# Mutating an antibody against a lipoyl-binding domain

The target is a lipoyl-binding domain-containing protein from Chloroflexota: MRVPVEMPRLGYDTEVGKIGNWTAKVGDTVTAGQPIGELETEKATVEFESPAAGTLVEIVHPAGAEVAVGTVIAFVEDGK

The starting antibody Fv (H: heavy, L: light, each numbered sequentially; target residues have no prefix): VH: EVKLEESGGGLVQPGGSMKLSCAASGFDFGFLRMDWVRQSPEKGLEWVAEIQNKAFDYAIHYAESVKGRFTVSRDDSKSSVYLQMNSLRAEDTGIYYCSGPSQFYWGQGTLVTVSA VL: QVVLTQSPGIMSASPGEKVTITCSASSSVSDIYWFQQKPGTSPKLWIYSTSNLASGVPARFRGSGSGTSYSLTISRMEAEDAATYYCQQYGSSSVTFGGGTKLEIK

Predicted structure:
Amino acid sequence: MRVPVEMPRLGYDTEVGKIGNWTAKVGDTVTAGQPIGELETEKATVEFESPAAGTLVEIVHPAGAEVAVGTVIAFVEDGK
Amino acid sequence: EVKLEESGGGLVQPGGSMKLSCAASGFDFGFLRMDWVRQSPEKGLEWVAEIQNKAFDYAIHYAESVKGRFTVSRDDSKSSVYLQMNSLRAEDTGIYYCSGPSQFYWGQGTLVTVSA
Amino acid sequence: QVVLTQSPGIMSASPGEKVTITCSASSSVSDIYWFQQKPGTSPKLWIYSTSNLASGVPARFRGSGSGTSYSLTISRMEAEDAATYYCQQYGSSSVTFGGGTKLEIK
């Protein structure tokens, strides 16, 4: 099944996040909890993780995109 | 296969309490953010609460309409999320769904009726 | 908090008609999600991130928009499209839904 990767909330008041970099690419095998990208914040770069083990099959928003917290930014296919 | 299954709904008097459960299968549950969403004829779909995974310290957010009365929790060892509802009011009547991630998956819902 | 206003609240369409349902936000939002619901069932994700069709959604559906103005369009109405459609946004500290549009077949 396709498991959505969500833009995470880093702070209570955060409304949007900015994708700084994808450290995995479409076609990569990933594990649950594996870092797959980095968020750009005012203070630091913060990693975000795959929610599932499987294959990264789609990147919905490229590096540089600003998206609302809680929206889908990628999909991992877990084969279930 | 993904499955979300809510339980625990029923009839309750105003001021009463009720605890809802949602059992999940087919996910690496410990890595997911989960939501509760309710639906009534009068208000339609209304987001109720979210609970984050361990990487985000299980951070919790509530809709203003339920803050102070409802408590969300999770048990990752049981792949379950819970909604404790206290001080129930007539306007809390509705079908309660657990959902996630990003409302891509929904359970069947469990009916909560708050009536004297 | 962002308020989503759907229009119309109820409409009817004949088979083959073009249908447009709108969702207006009280302030700018990044993306709109659309859900379809038939009586006695849970909502189903229909369109994600404004314009992407969820798995199994017929190609006659289209999502579009930006800022405060979004729409769901059906190029040619089919009987199976009769349902209630809800828009949803992620924002601030909460998720909000529109009030719904009930689409009926004539």

Every structure and binding outcome here comes from computer prediction, and none has been measured.

1. The first mutant combines H:F31Y, H:Y105G and L:S30V. In the starting design, our baseline, H:F31 rests on target A32, G33 and P51, H:Y105 lies against M1 and hydrogen-bonds to the R2 backbone, and L:S30 grazes V16 and A68. Together, the mutations tend to worsen predicted binding sharply. No reliable pose emerges. Losing the H:Y105 side chain could be costly, but the three effects can't be separated.

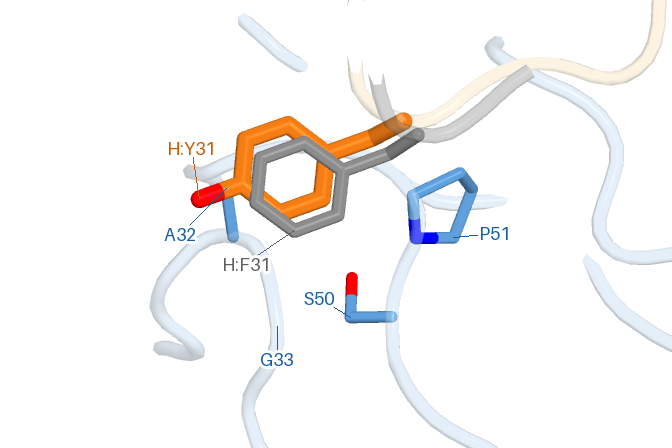
H:F31Y near target A32, G33, S50 and P51, with the old side chain gray, the new one orange and the target blue. Dashes in these pictures mark polar contacts in a single prediction; only those that persist from model to model count as bonds in the text.

2. H:F31L alone swaps out the CDR-H1 ring that covers A32, G33 and P51. After this mutation, the binder is expected to show a large loss in affinity. Its placement on the target becomes uncertain. Leucine is still hydrophobic, so the shape of phenylalanine probably matters on this patch of small residues.

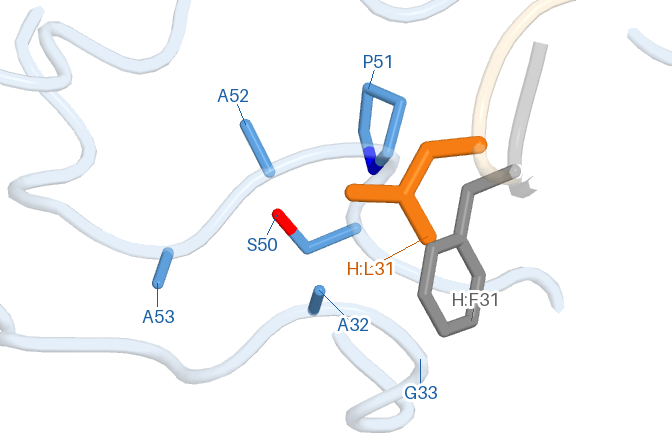
H:F31L laid onto the baseline pose, beside target A32, G33 and S50 through A53.

3. Next come H:R33K, L:N52K and L:V95I. H:R33 forms a salt bridge with E6, while neither light-chain residue has a lasting contact. With these mutations, the model suggests, the binder may well bind more avidly, and all three enter the baseline. H:K33 keeps the bridge, L:K52 brushes E58 and V60, and L:I95 stays off the target. Nearby, H:D28 picks up A52, H:S102 packs less against E6, and H:D35 comes close to that like-charged glutamate. A lysine near acidic E58 might help, but no single mutation can take the credit.

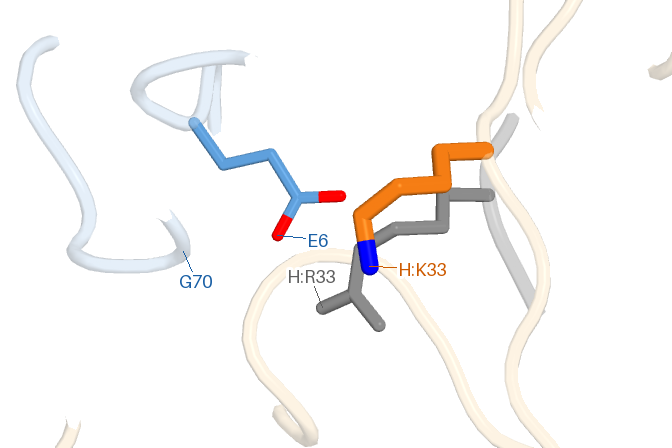
H:R33K with target E6 and G70.

4. H:Q103M changes a CDR-H3 residue that has no regular contact with the target. It is predicted to be favorable for binding and is carried forward. Methionine makes no steady contact either, so the interface doesn't explain the gain. An effect on the loop's shape is one possibility.

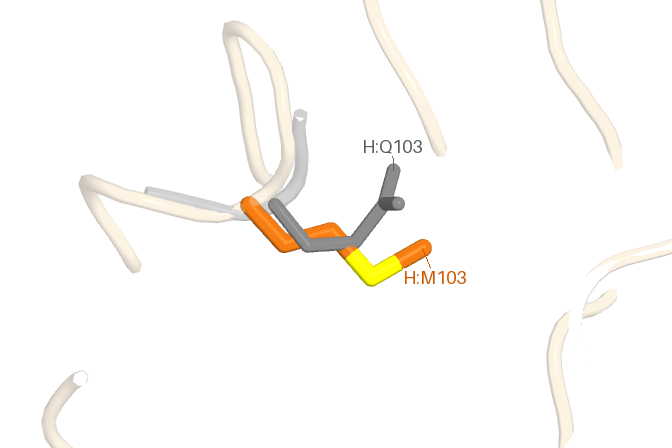
H:Q103M, with no target residue close enough to draw.

5. This mutant carries H:S102F, L:Y33S and L:Y48F. H:S102 hydrogen-bonds to E6 through both backbone and side chain, and also to the G70 backbone. L:Y33 touches T71 and bonds to the V72 backbone, while L:Y48 leans on V72 and F75. The short version of the prediction: likely much worse binding. The model can't settle on a pose. Crowding at H:102 and the loss of the L:Y33 ring are both plausible causes.

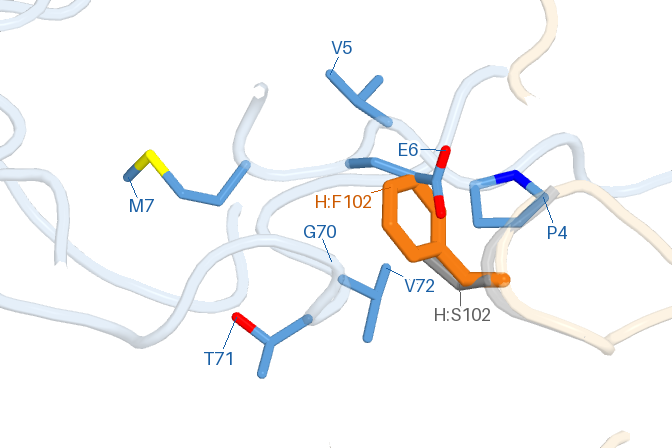
H:S102F overlaid on the baseline pose, among target P4 through M7 and G70 through V72.

6. H:S102Q changes only the serine that links E6 and G70. For computed binding, it is highly detrimental. No dependable pose is found. Glutamine can make hydrogen bonds too, so the likely problem is size: serine seems to fit a gap too tight for a longer side chain.

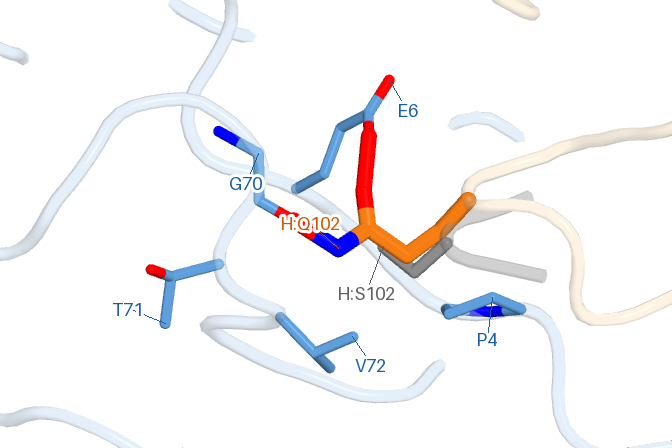
H:S102Q with target P4, E6, G70, T71 and V72.

7. Consider H:F104V, which replaces a CDR-H3 ring lying across P4, V72 and F75. It tends to improve predicted binding, and it joins the baseline. Valine touches only P4, and its neighbors adjust: H:Y105 gains P4, and L:Y48 trades V72 for V60. H:D28 lets go of A52, and H:S102 loses its side-chain bond to E6. Perhaps the smaller residue lets the surrounding tyrosines sit better on this hydrophobic surface.

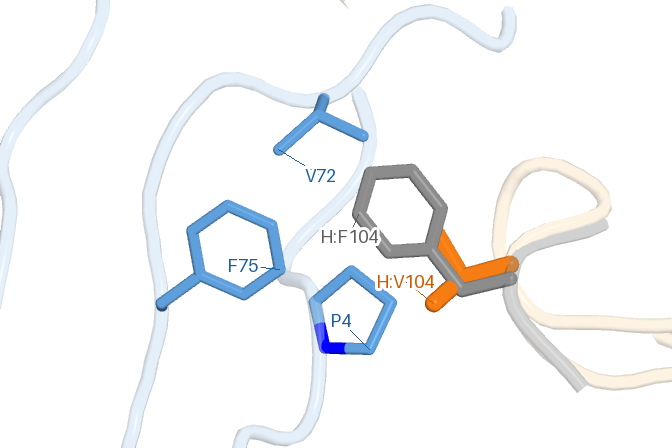
H:F104V facing target P4, V72 and F75.

8. H:D28Q, H:E50D and H:S102E arrive together. H:D28 sits against A32, H:E50 forms a salt bridge with R9, and H:S102 bonds to E6 and G70. After these mutations, the binder should show far lower predicted affinity than the baseline. The pose is unresolved. Glutamate at H:102 would add bulk and negative charge beside E6, and the shorter H:D50 might struggle to reach R9, though neither is tested alone.

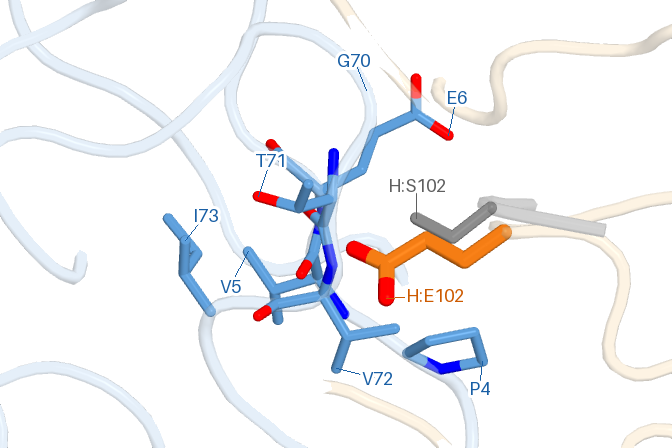
H:S102E placed on the baseline pose, near target P4 through E6 and G70 through I73.

9. L:D31F replaces a CDR-L1 aspartate that only skims target H61. With it, the binder may well bind much less avidly, according to the model. The new ring lies against target H61 and V67, and H:S102 regains its side-chain bond to E6. These added contacts don't account for the loss. The aspartate's charge or small size may matter in ways they miss.

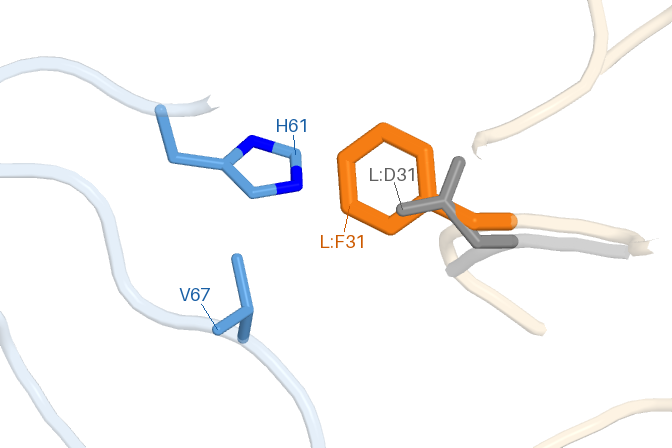
L:D31F beside target H61 and V67.

10. This mutant joins H:P101L with L:Y90Q and L:S92H. H:P101 rests on P4, and L:Y90 on G70 and T71. L:S92 touches T14 and E15, bonds to the T14 backbone, and uses its own backbone to bond to R9. The set is predicted to be strongly unfavorable for binding. It yields no trustworthy pose. Both CDR3 loops change at once, so the cause could lie in either.

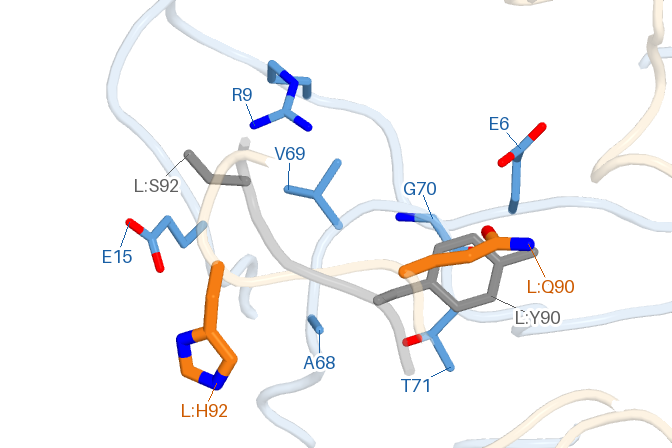
L:S92H and L:Y90Q with target E6, R9, E15 and A68 through T71.

11. H:F31S puts a small polar residue in place of the ring on A32, G33 and P51. The short version: likely far weaker binding in the model. Serine keeps P51 but reaches neither A32 nor G33. As with leucine, this suggests that the patch needs a broad, flat partner.

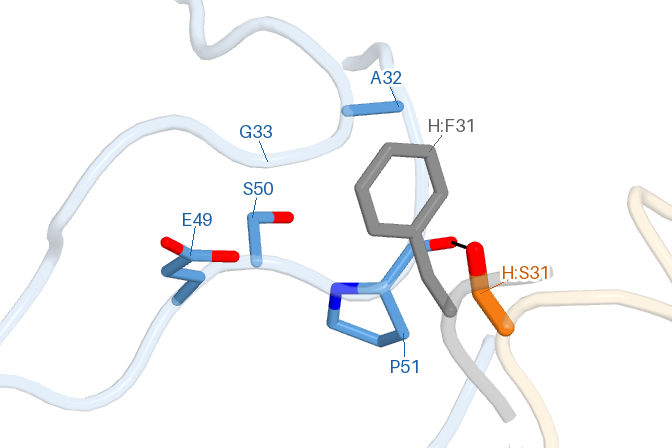
H:F31S near target A32, G33, E49, S50 and P51.

12. H:P101L now appears alone, changing the proline that meets P4. For predicted binding, it is severely detrimental. There is no convincing pose. Proline restricts the backbone and may hold neighboring H:S102 in position, a job leucine would do poorly. This mutation could have been enough to sink mutant 10, which leaves the effects of its light-chain mutations unknown.

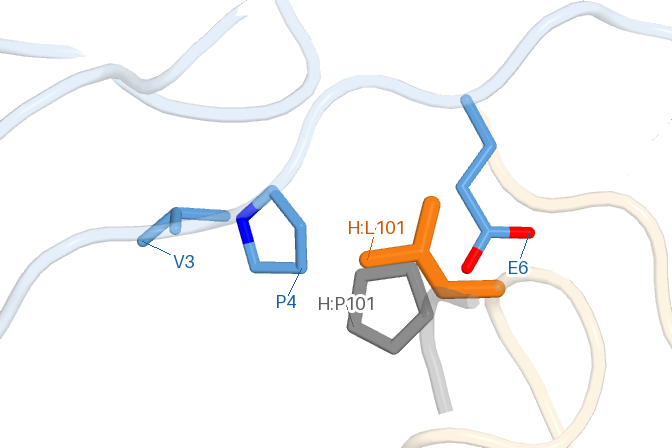
H:P101L with target V3, P4 and E6.

13. Consider H:S102Y, another replacement for the serine bonded to E6 and G70. It tends to worsen modelled binding greatly. Again the binder can't be placed with confidence. Tyrosine keeps a hydroxyl but holds it much farther from the backbone. Every larger residue tried here, alone or in combination, is consistent with a shortage of room.

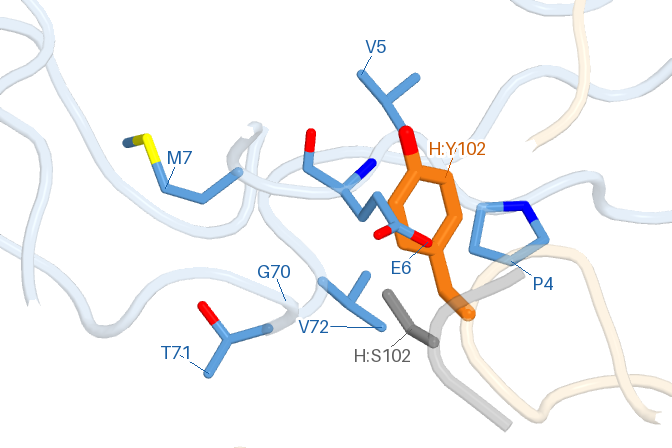
H:S102Y superimposed on the baseline pose, among target P4 through M7 and G70 through V72.

14. This mutant pairs H:F31N with two reversions, H:K33R and H:V104F. In the baseline, H:F31 covers A32, G33 and P51, H:K33 bridges to E6, and H:V104 touches P4. After these mutations, the binder is expected to show a steep drop in affinity. H:N31 touches P51 and bonds to its backbone but gives up A32 and G33. H:R33 keeps the bridge, H:F104 recovers V72 and F75, and H:S102 regains its side-chain bond to E6, while H:Y105 loses P4. The missing H:F31 ring is a likely contributor, though the reversions may share the blame.

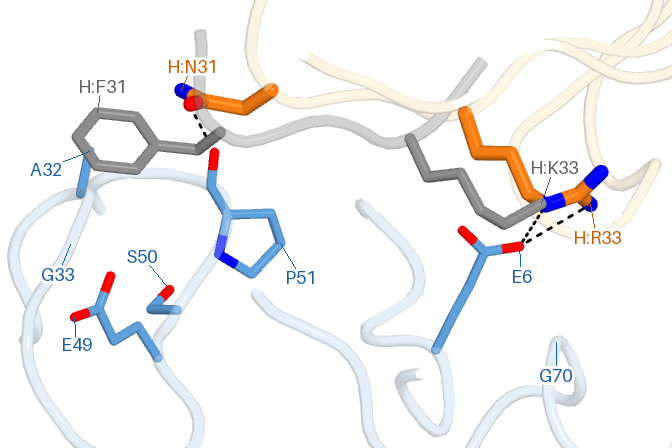
H:F31N and H:K33R with target E6, A32, G33, E49 through P51 and G70.

15. Here H:K33R and H:V104F, at the residues meeting E6 and P4, come with L:S30T, whose serine grazes A68. With these mutations, the binder may well bind less avidly in the model, a plain loss but milder than that of mutant 14. L:T30 brushes E66 and A68, and H:R33 keeps the bridge. H:P101 and H:S102 gain contacts with E6, while H:F104 again spans P4, V72 and F75 and H:Y105 loses P4. The loss fits the earlier preference for valine at H:104, and its smaller size fits the value of keeping H:F31, though neither is isolated here.

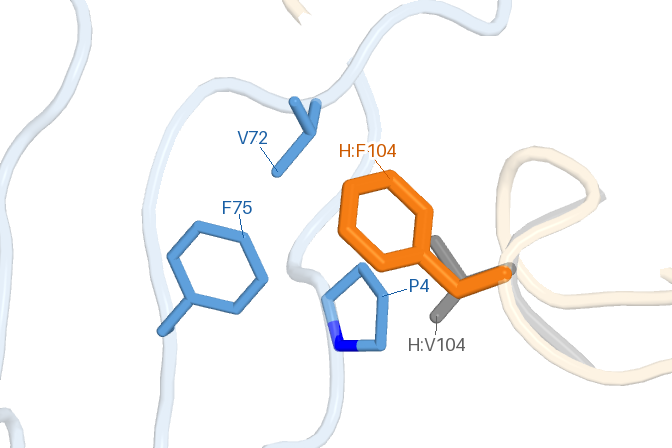
H:V104F against target P4, V72 and F75.

The best design overall is mutant 7, which carries H:R33K, H:Q103M, H:F104V, L:N52K and L:V95I. It is predicted to bind far better than the starting design, with a confidently modelled interface.

Its sequence: VH: EVKLEESGGGLVQPGGSMKLSCAASGFDFGFLKMDWVRQSPEKGLEWVAEIQNKAFDYAIHYAESVKGRFTVSRDDSKSSVYLQMNSLRAEDTGIYYCSGPSMVYWGQGTLVTVSA VL: QVVLTQSPGIMSASPGEKVTITCSASSSVSDIYWFQQKPGTSPKLWIYSTSKLASGVPARFRGSGSGTSYSLTISRMEAEDAATYYCQQYGSSSITFGGGTKLEIK

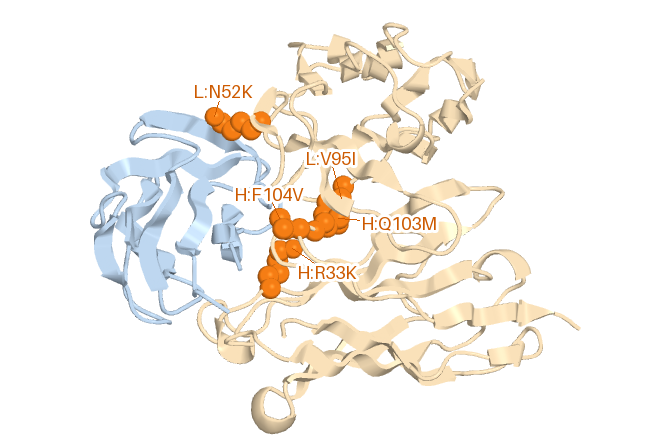
The final complex, with the target pale blue, the binder pale orange and the side chains that differ from the start as orange spheres.

What does this target want from a binder? The predictions favor phenylalanine at H:31, covering A32, G33 and P51. In CDR-H3, they favor proline at H:101 against P4, a small serine at H:102 bonding to E6 and G70, methionine at H:103 away from the target, and valine over phenylalanine at H:104.

The best model also pairs charges, H:K33 with E6 and H:E50 with R9. Tyrosines supply much of the remaining surface: H:Y105 on M1 and P4, L:Y33 on T71 and V72, L:Y48 on V60 and F75, and L:Y90 on G70 and T71. L:S92 adds hydrogen bonds to R9 and T14, and L:K52 rests on V60. These positions changed only in combinations, so their individual worth is less certain.

The predictions argue against enlarging H:S102, putting leucine at H:101, giving up the H:F31 ring, or placing phenylalanine at L:31. Extra contacts are no guarantee either: L:D31F adds some and lowers predicted binding, while H:F104V gives some up and raises it.